# An antibody interface on a GntR-family regulator

The starting design was an antibody Fv set against a GntR-family transcriptional regulator from *Amedibacillus dolichus*.

Target sequence: MNFQNERPIYLQIVEQMEMKIMSGYYPKGSKLPTVRELAMQYKVNPNTMQKAFVELEQRGLVFAKRTSGRYVSENESVIENVKQQAAKAKTQEYIRYVRQLGLEEEDILRLFKECGKGENDEHS

Starting design: VH: EVQLVQSGAEVKKPGESLKISCKGSGYRFSLYPIGWVRQMPGKGLEWMGDIYPELGFKTYSEKFKVQVTISADKSISTAYLQWSSLKASDTAMYYCARSRNRPLYNATRALAYWGQGTLVTVSS VL: DIVMTQTPLSLSVTPGQPASISCRSSQSLLLFDGKSRVHWYLQKPGQSPQLLIYKVSNRASGVPDRFSGSGSGTDFTLKISRVEAEDVGVYYCSQSHVIPITFGQGTKVEIK

In silico complex, binder last:
Amino acid sequence: MNFQNERPIYLQIVEQMEMKIMSGYYPKGSKLPTVRELAMQYKVNPNTMQKAFVELEQRGLVFAKRTSGRYVSENESVIENVKQQAAKAKTQEYIRYVRQLGLEEEDILRLFKECGKGENDEHS
Amino acid sequence: EVQLVQSGAEVKKPGESLKISCKGSGYRFSLYPIGWVRQMPGKGLEWMGDIYPELGFKTYSEKFKVQVTISADKSISTAYLQWSSLKASDTAMYYCARSRNRPLYNATRALAYWGQGTLVTVSS
Amino acid sequence: DIVMTQTPLSLSVTPGQPASISCRSSQSLLLFDGKSRVHWYLQKPGQSPQLLIYKVSNRASGVPDRFSGSGSGTDFTLKISRVEAEDVGVYYCSQSHVIPITFGQGTKVEIK
């Protein structure tokens, strides 16, 4: 994984882990790799990885079981809310950018439909 | 219908490299993790790891993480399993497998679709 | 890693008789909904594995209703109410709750 210099490394790890959880790659209630295992995978020191886990726990996406390790939340509503908020934020970002280009609501909707056709080809 | 079609049988010598493939069709390839399962002659099933092609996430079983590389090419709907230096102990049948459903919060990771297998024989 | 232990490892059955295969996990696989990510596969001779049962008790598409699954926590069971000739092969339990995904040793089912 390549980290961007302008943001804290642990927050970039949090974003990656959030995506794994939101996409269902790490499904509800599944056991996560240990701090040591993930630190090796991300090529960061264990303290950075621990800080990332603390942040994920504070967001409600991860919880710890004593003696057993860390797990993805079993609370479907928490995970779905994080997913919906992430999708909404990206949509707002898109709308702001396209409006900066001087496009109107009709153009925004048209562009969204045109670009989405290739990704949702149900007949291919 | 969902199909996973694997590359043909391979006969190799120790020390040689090898890359076997698994081509998925009948579904949106990038949205489903593809796993690899080894079956040594006369033995049971061993999960080696998987890849989520949409986001490039990979997980390896600890046993295999330094032995093989898992990769995918979304543009041709193909997953790969690769060795840089084969050993005689790599002689086995290798299956690719896809989960039953697209992963979300309640994903089960049940392996519902299997390739036909690729027999790899490594002998001097 | 979670160890899945199957018993028996081999089973010889008269056609029409029931069969039962047990699978025990080395730790609890219980989720809040009372279900576990435990699955059963059949590998017929010369074929790829096929999914029979997912998430303890749900039959996969096309699987006859003579196959049923049950269990909770650490103990899981696959039952075949009446074994038929087409049911021969090796049965594997599997868990996908904890990475890595692990399989039982397999139970070979043969017809007497």

All structures and binding outcomes here were computed, not measured. Numbering runs sequentially along each chain; HC and LC mark the antibody's heavy and light chains, and unmarked numbered residues belong to the target.

The antibody sat over the target loop running from Gly24 to Pro33. HC Pro33, HC Asp50, HC Tyr52, HC Phe57 and HC Thr59 gathered around Tyr25, while CDR-H3 and the light chain followed the loop and reached toward Glu74, Glu76 and Ile79.

## The central loop and its neighboring helix

Trial 1 put tyrosine in place of LC Arg37, which lay against Pro27 and hydrogen-bonded to the Lys28 backbone. The predicted effect was weaker binding. No reliable pose emerged, but tyrosine probably could not reproduce arginine's flexible reach to that backbone.

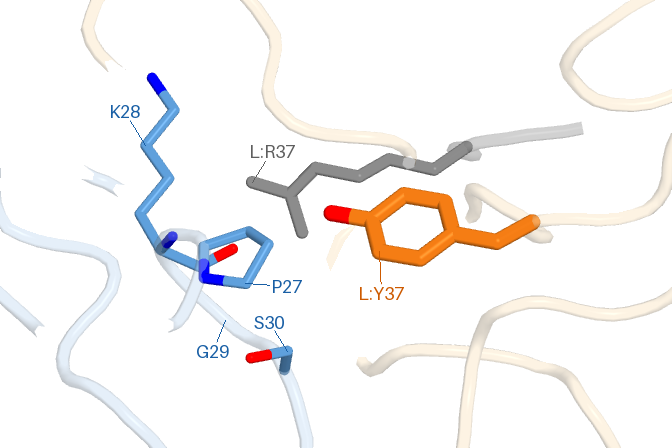
Tyrosine in place of LC Arg37 near Pro27 and Lys28, with the old side chain gray, the new one orange and target residues blue. Throughout, dashed lines are the polar contacts of just the one model drawn; a bond that most other predictions lack is treated as absent in the text.

Trial 2 put tyrosine in place of HC Phe57, which touched Tyr25 and the helix residues Gln16, Met19 and Lys20. Binding was expected to weaken. The variant could not be placed with confidence; perhaps the added hydroxyl crowded the site or lost water without finding a partner.

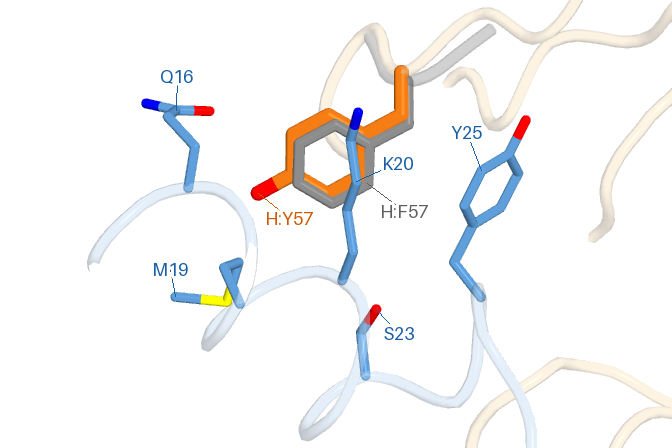
Tyrosine in place of HC Phe57, beside Gln16, Met19, Lys20 and Tyr25.

Trial 3 tried glutamine in place of HC Phe57, against the same helix and Tyr25. The computed verdict was worse binding, with no dependable pose. A flexible, polar amide was presumably a poor substitute for a flat, nonpolar ring.

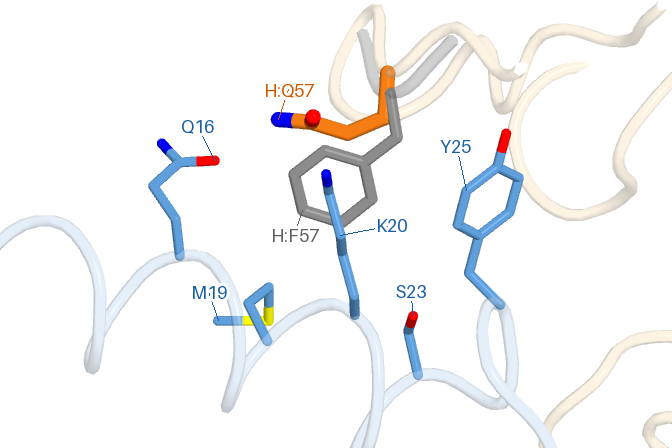
Glutamine in place of HC Phe57, laid onto the earlier design's pose near Met19, Lys20 and Tyr25.

Trial 4 put alanine in place of LC Val98, which rested against Lys31 from CDR-L3. The predicted effect was stronger binding, and this variant replaced the start as the current lead. Alanine still touched Lys31, while HC Arg28 and HC Arg109 lost hydrogen bonds to the backbones of Glu119 and Tyr25, respectively. These contacts did not explain the gain.

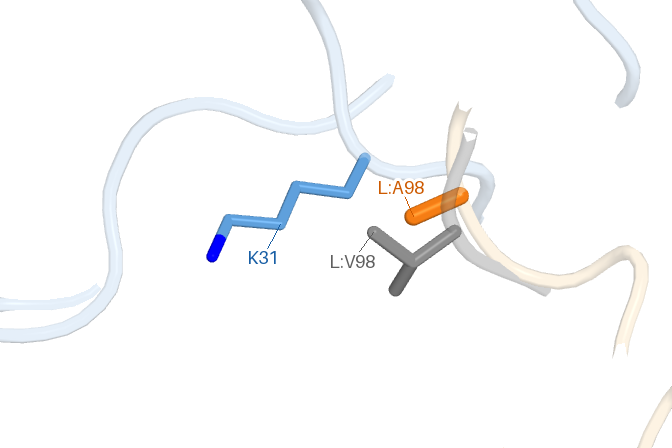
Alanine in place of LC Val98, beside Lys31.

Trial 5 put serine in place of HC Tyr52, a CDR-H2 residue that leaned on Tyr25. Binding was expected to weaken greatly. The pose was uncertain, but serine was probably too small to cover the target's ring.

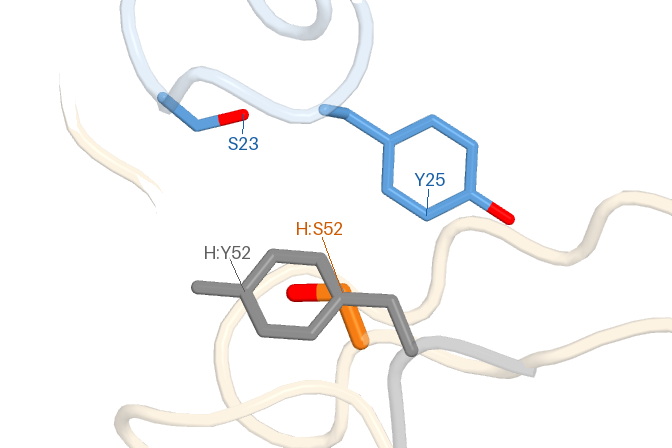
Serine in place of HC Tyr52, near Ser23 and Tyr25.

## CDR-L1, CDR-H1 and CDR-H2

Trial 6 put asparagine in place of LC Phe32, which touched Glu74 and hydrogen-bonded to it through its own backbone. Predicted binding improved, and the change joined the current lead. Asparagine kept both interactions, and HC Tyr105 gained packing against Glu74 and hydrogen bonds to the Ser73 and Glu74 backbones. A smaller, polar residue may have suited this acidic spot and let CDR-H3 settle closer.

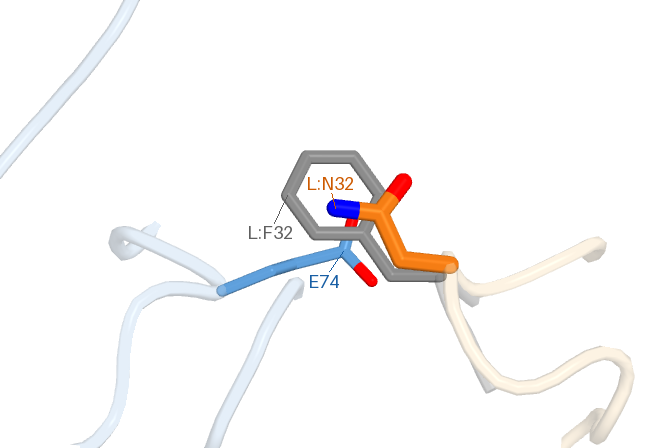
Asparagine in place of LC Phe32, beside Glu74.

Trial 7 put asparagine in place of HC Leu31, which had no consistent target contact. Modelled binding was about the same, so the change was not kept. Asparagine found no steady partner either, suggesting that this CDR-H1 position contributed little.

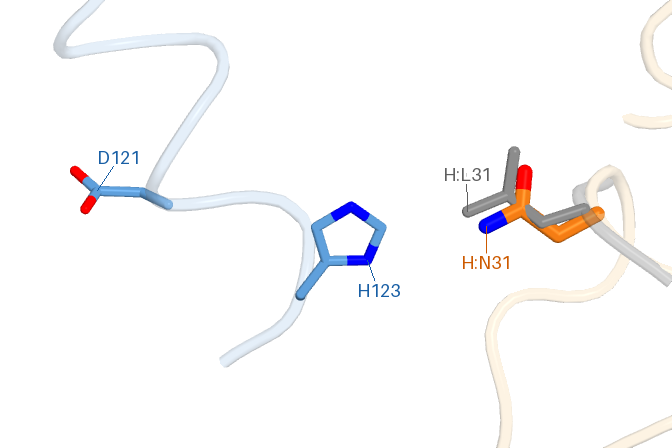
Asparagine in place of HC Leu31, shown with Asp121 and His123.

Trial 8 put histidine in place of HC Phe57, which in the current lead touched Met19, Lys20 and Tyr25. Binding was expected to weaken sharply, and no trustworthy pose resulted. Histidine is aromatic but smaller and more polar, so a ring alone was apparently insufficient.

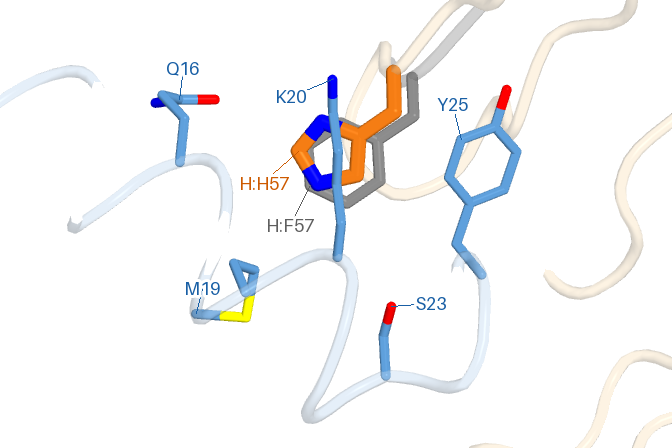
Histidine in place of HC Phe57, near Met19, Lys20 and Tyr25.

## The heavy-chain loops, from Gly24 to the target's tail

Trial 9 put asparagine in place of HC Pro103, which sat against Gly24. The computed verdict was worse binding. Asparagine touched Gly24 and Tyr25, and HC Phe57 regained Gln16, but HC Tyr105 lost its packing against Glu74 and its hydrogen bonds to the Glu74 and Asn75 backbones. Proline's rigidity may have held CDR-H3 in a shape that positioned that tyrosine.

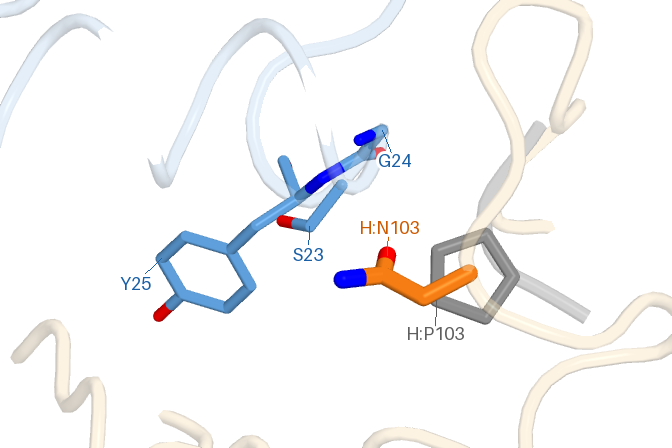
Asparagine in place of HC Pro103, beside Gly24 and Tyr25.

Trial 10 put tyrosine in place of HC Arg28, which only grazed Glu119, Asn120 and Asp121. Predicted binding was about the same, and the current lead stood. Tyrosine lay against His123, seemingly trading one marginal contact with the target's tail for another.

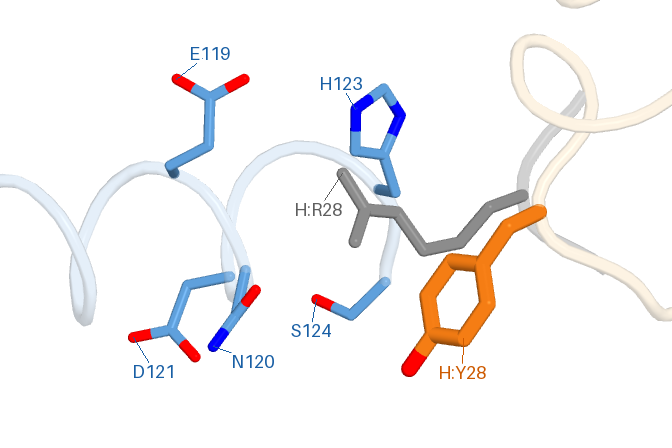
Tyrosine in place of HC Arg28, near Glu119, Asn120, Asp121 and His123.

Trial 11 put isoleucine in place of HC Leu104, which brushed Ser23, Gly24 and Pro27. Binding was expected to stay roughly unchanged, and the change was set aside. Isoleucine made a backbone-to-backbone hydrogen bond with Ser23, HC Ala107 met Pro27, and LC Asn32 added a hydrogen bond to Glu74. However, HC Tyr105 lost its hold on Lys28 and Ser73, so gains and losses may have cancelled.

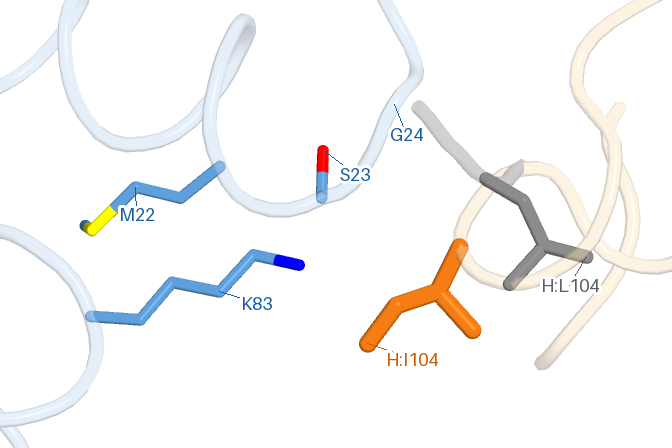
Isoleucine in place of HC Leu104, near Ser23 and Gly24.

Trial 12 put isoleucine in place of HC Phe57, at its contact with Met19, Lys20 and Tyr25. The computed verdict was much worse binding, without a reliable pose. Nonpolar character alone seemed insufficient, perhaps because a branched side chain could not fill the space of a flat ring.

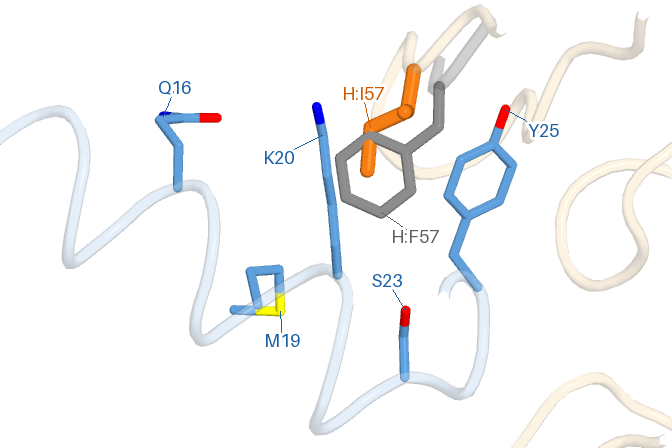
Isoleucine in place of HC Phe57, near Met19, Lys20 and Tyr25.

Trial 13 put arginine in place of HC Tyr52, a packing partner of Tyr25. The modelled effect was far weaker binding, and the new contacts could not be assigned confidently. Together with the serine result, this suggested that the site depended on tyrosine's shape and chemistry more than on bulk.

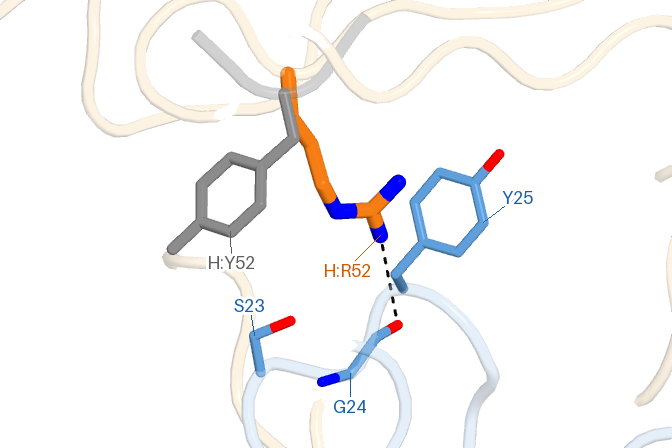
Arginine in place of HC Tyr52, near Ser23, Gly24 and Tyr25.

## CDR-H3 between the target's loops

Trial 14 put glycine in place of HC Leu104, with its light contacts to Ser23, Gly24 and Pro27. Binding was expected to strengthen, and this variant became the current lead. The glycine backbone hydrogen-bonded to that of Gly24, and HC Asn106 bonded to Lys28. LC Ile99 gained a backbone pairing with Lys31 and contact with Pro33, although HC Tyr105 lost its bond to Ser73. Glycine may have allowed a close backbone approach that was harder for leucine or isoleucine.

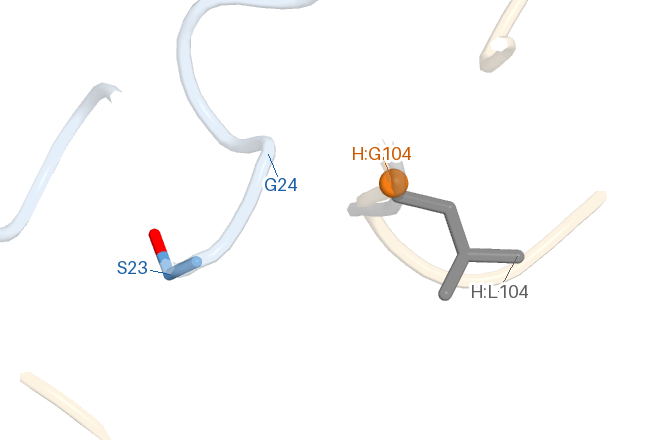
Glycine in place of HC Leu104, beside Ser23 and Gly24.

Trial 15 put threonine in place of HC Tyr105, which touched Lys28, Glu74, Asn75, Glu76 and Ile79 and hydrogen-bonded to the backbones of all but Ile79. Predicted binding worsened. Threonine only skimmed the surface, and both the HC Gly104 bond to Gly24 and a salt bridge from LC Asp33 to Lys28 disappeared. It probably lacked the reach to bridge the two target segments.

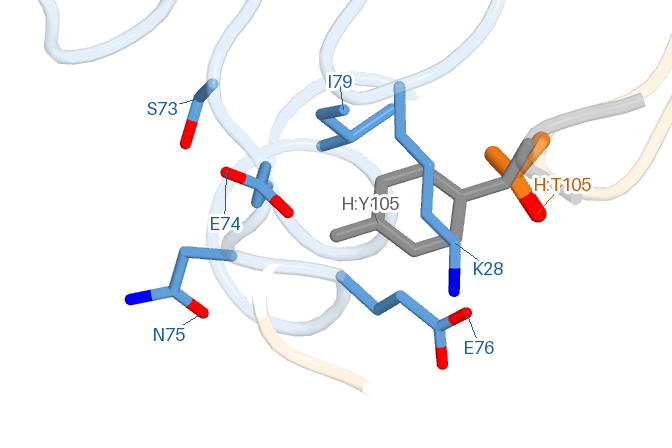
Threonine in place of HC Tyr105, near Lys28, Glu74, Asn75, Glu76 and Ile79.

## The whole interface

The best design came from trial 14 and combined LC Ala98, LC Asn32 and HC Gly104. It was predicted to bind far better than the start, with moderate confidence in the modelled interface.

Final design: VH: EVQLVQSGAEVKKPGESLKISCKGSGYRFSLYPIGWVRQMPGKGLEWMGDIYPELGFKTYSEKFKVQVTISADKSISTAYLQWSSLKASDTAMYYCARSRNRPGYNATRALAYWGQGTLVTVSS VL: DIVMTQTPLSLSVTPGQPASISCRSSQSLLLNDGKSRVHWYLQKPGQSPQLLIYKVSNRASGVPDRFSGSGSGTDFTLKISRVEAEDVGVYYCSQSHAIPITFGQGTKVEIK

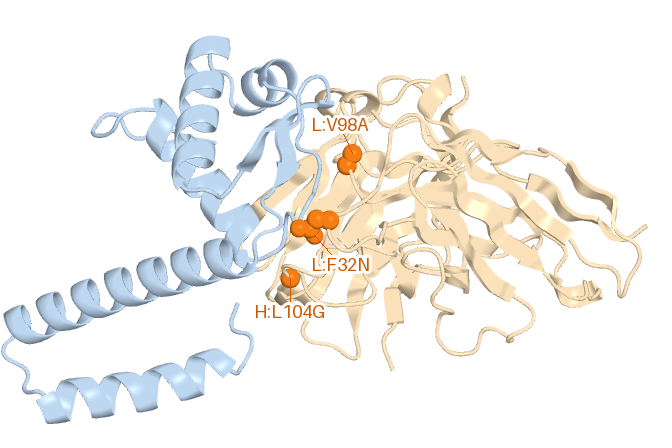
The final complex, with the target pale blue, the binder pale orange and side chains that differ from the start as orange spheres.

The predictions favored aromatic side chains at the positions carrying the interface: HC Tyr52 against Tyr25, HC Phe57 between Tyr25 and the helix, and HC Tyr105 spanning Lys28 and the stretch from Glu74 to Ile79. They also favored keeping the long hydrogen-bond donor LC Arg37 at the Lys28 backbone, and rigid HC Pro103 beside flexible HC Gly104. Smaller residues suited two light-chain sites, with polar LC Asn32 by Glu74 and compact LC Ala98 by Lys31, while the CDR-H1 changes made little difference. The changes to avoid, by these predictions, were those that replaced the key rings, even with close relatives, or removed the supporting proline or light-chain arginine.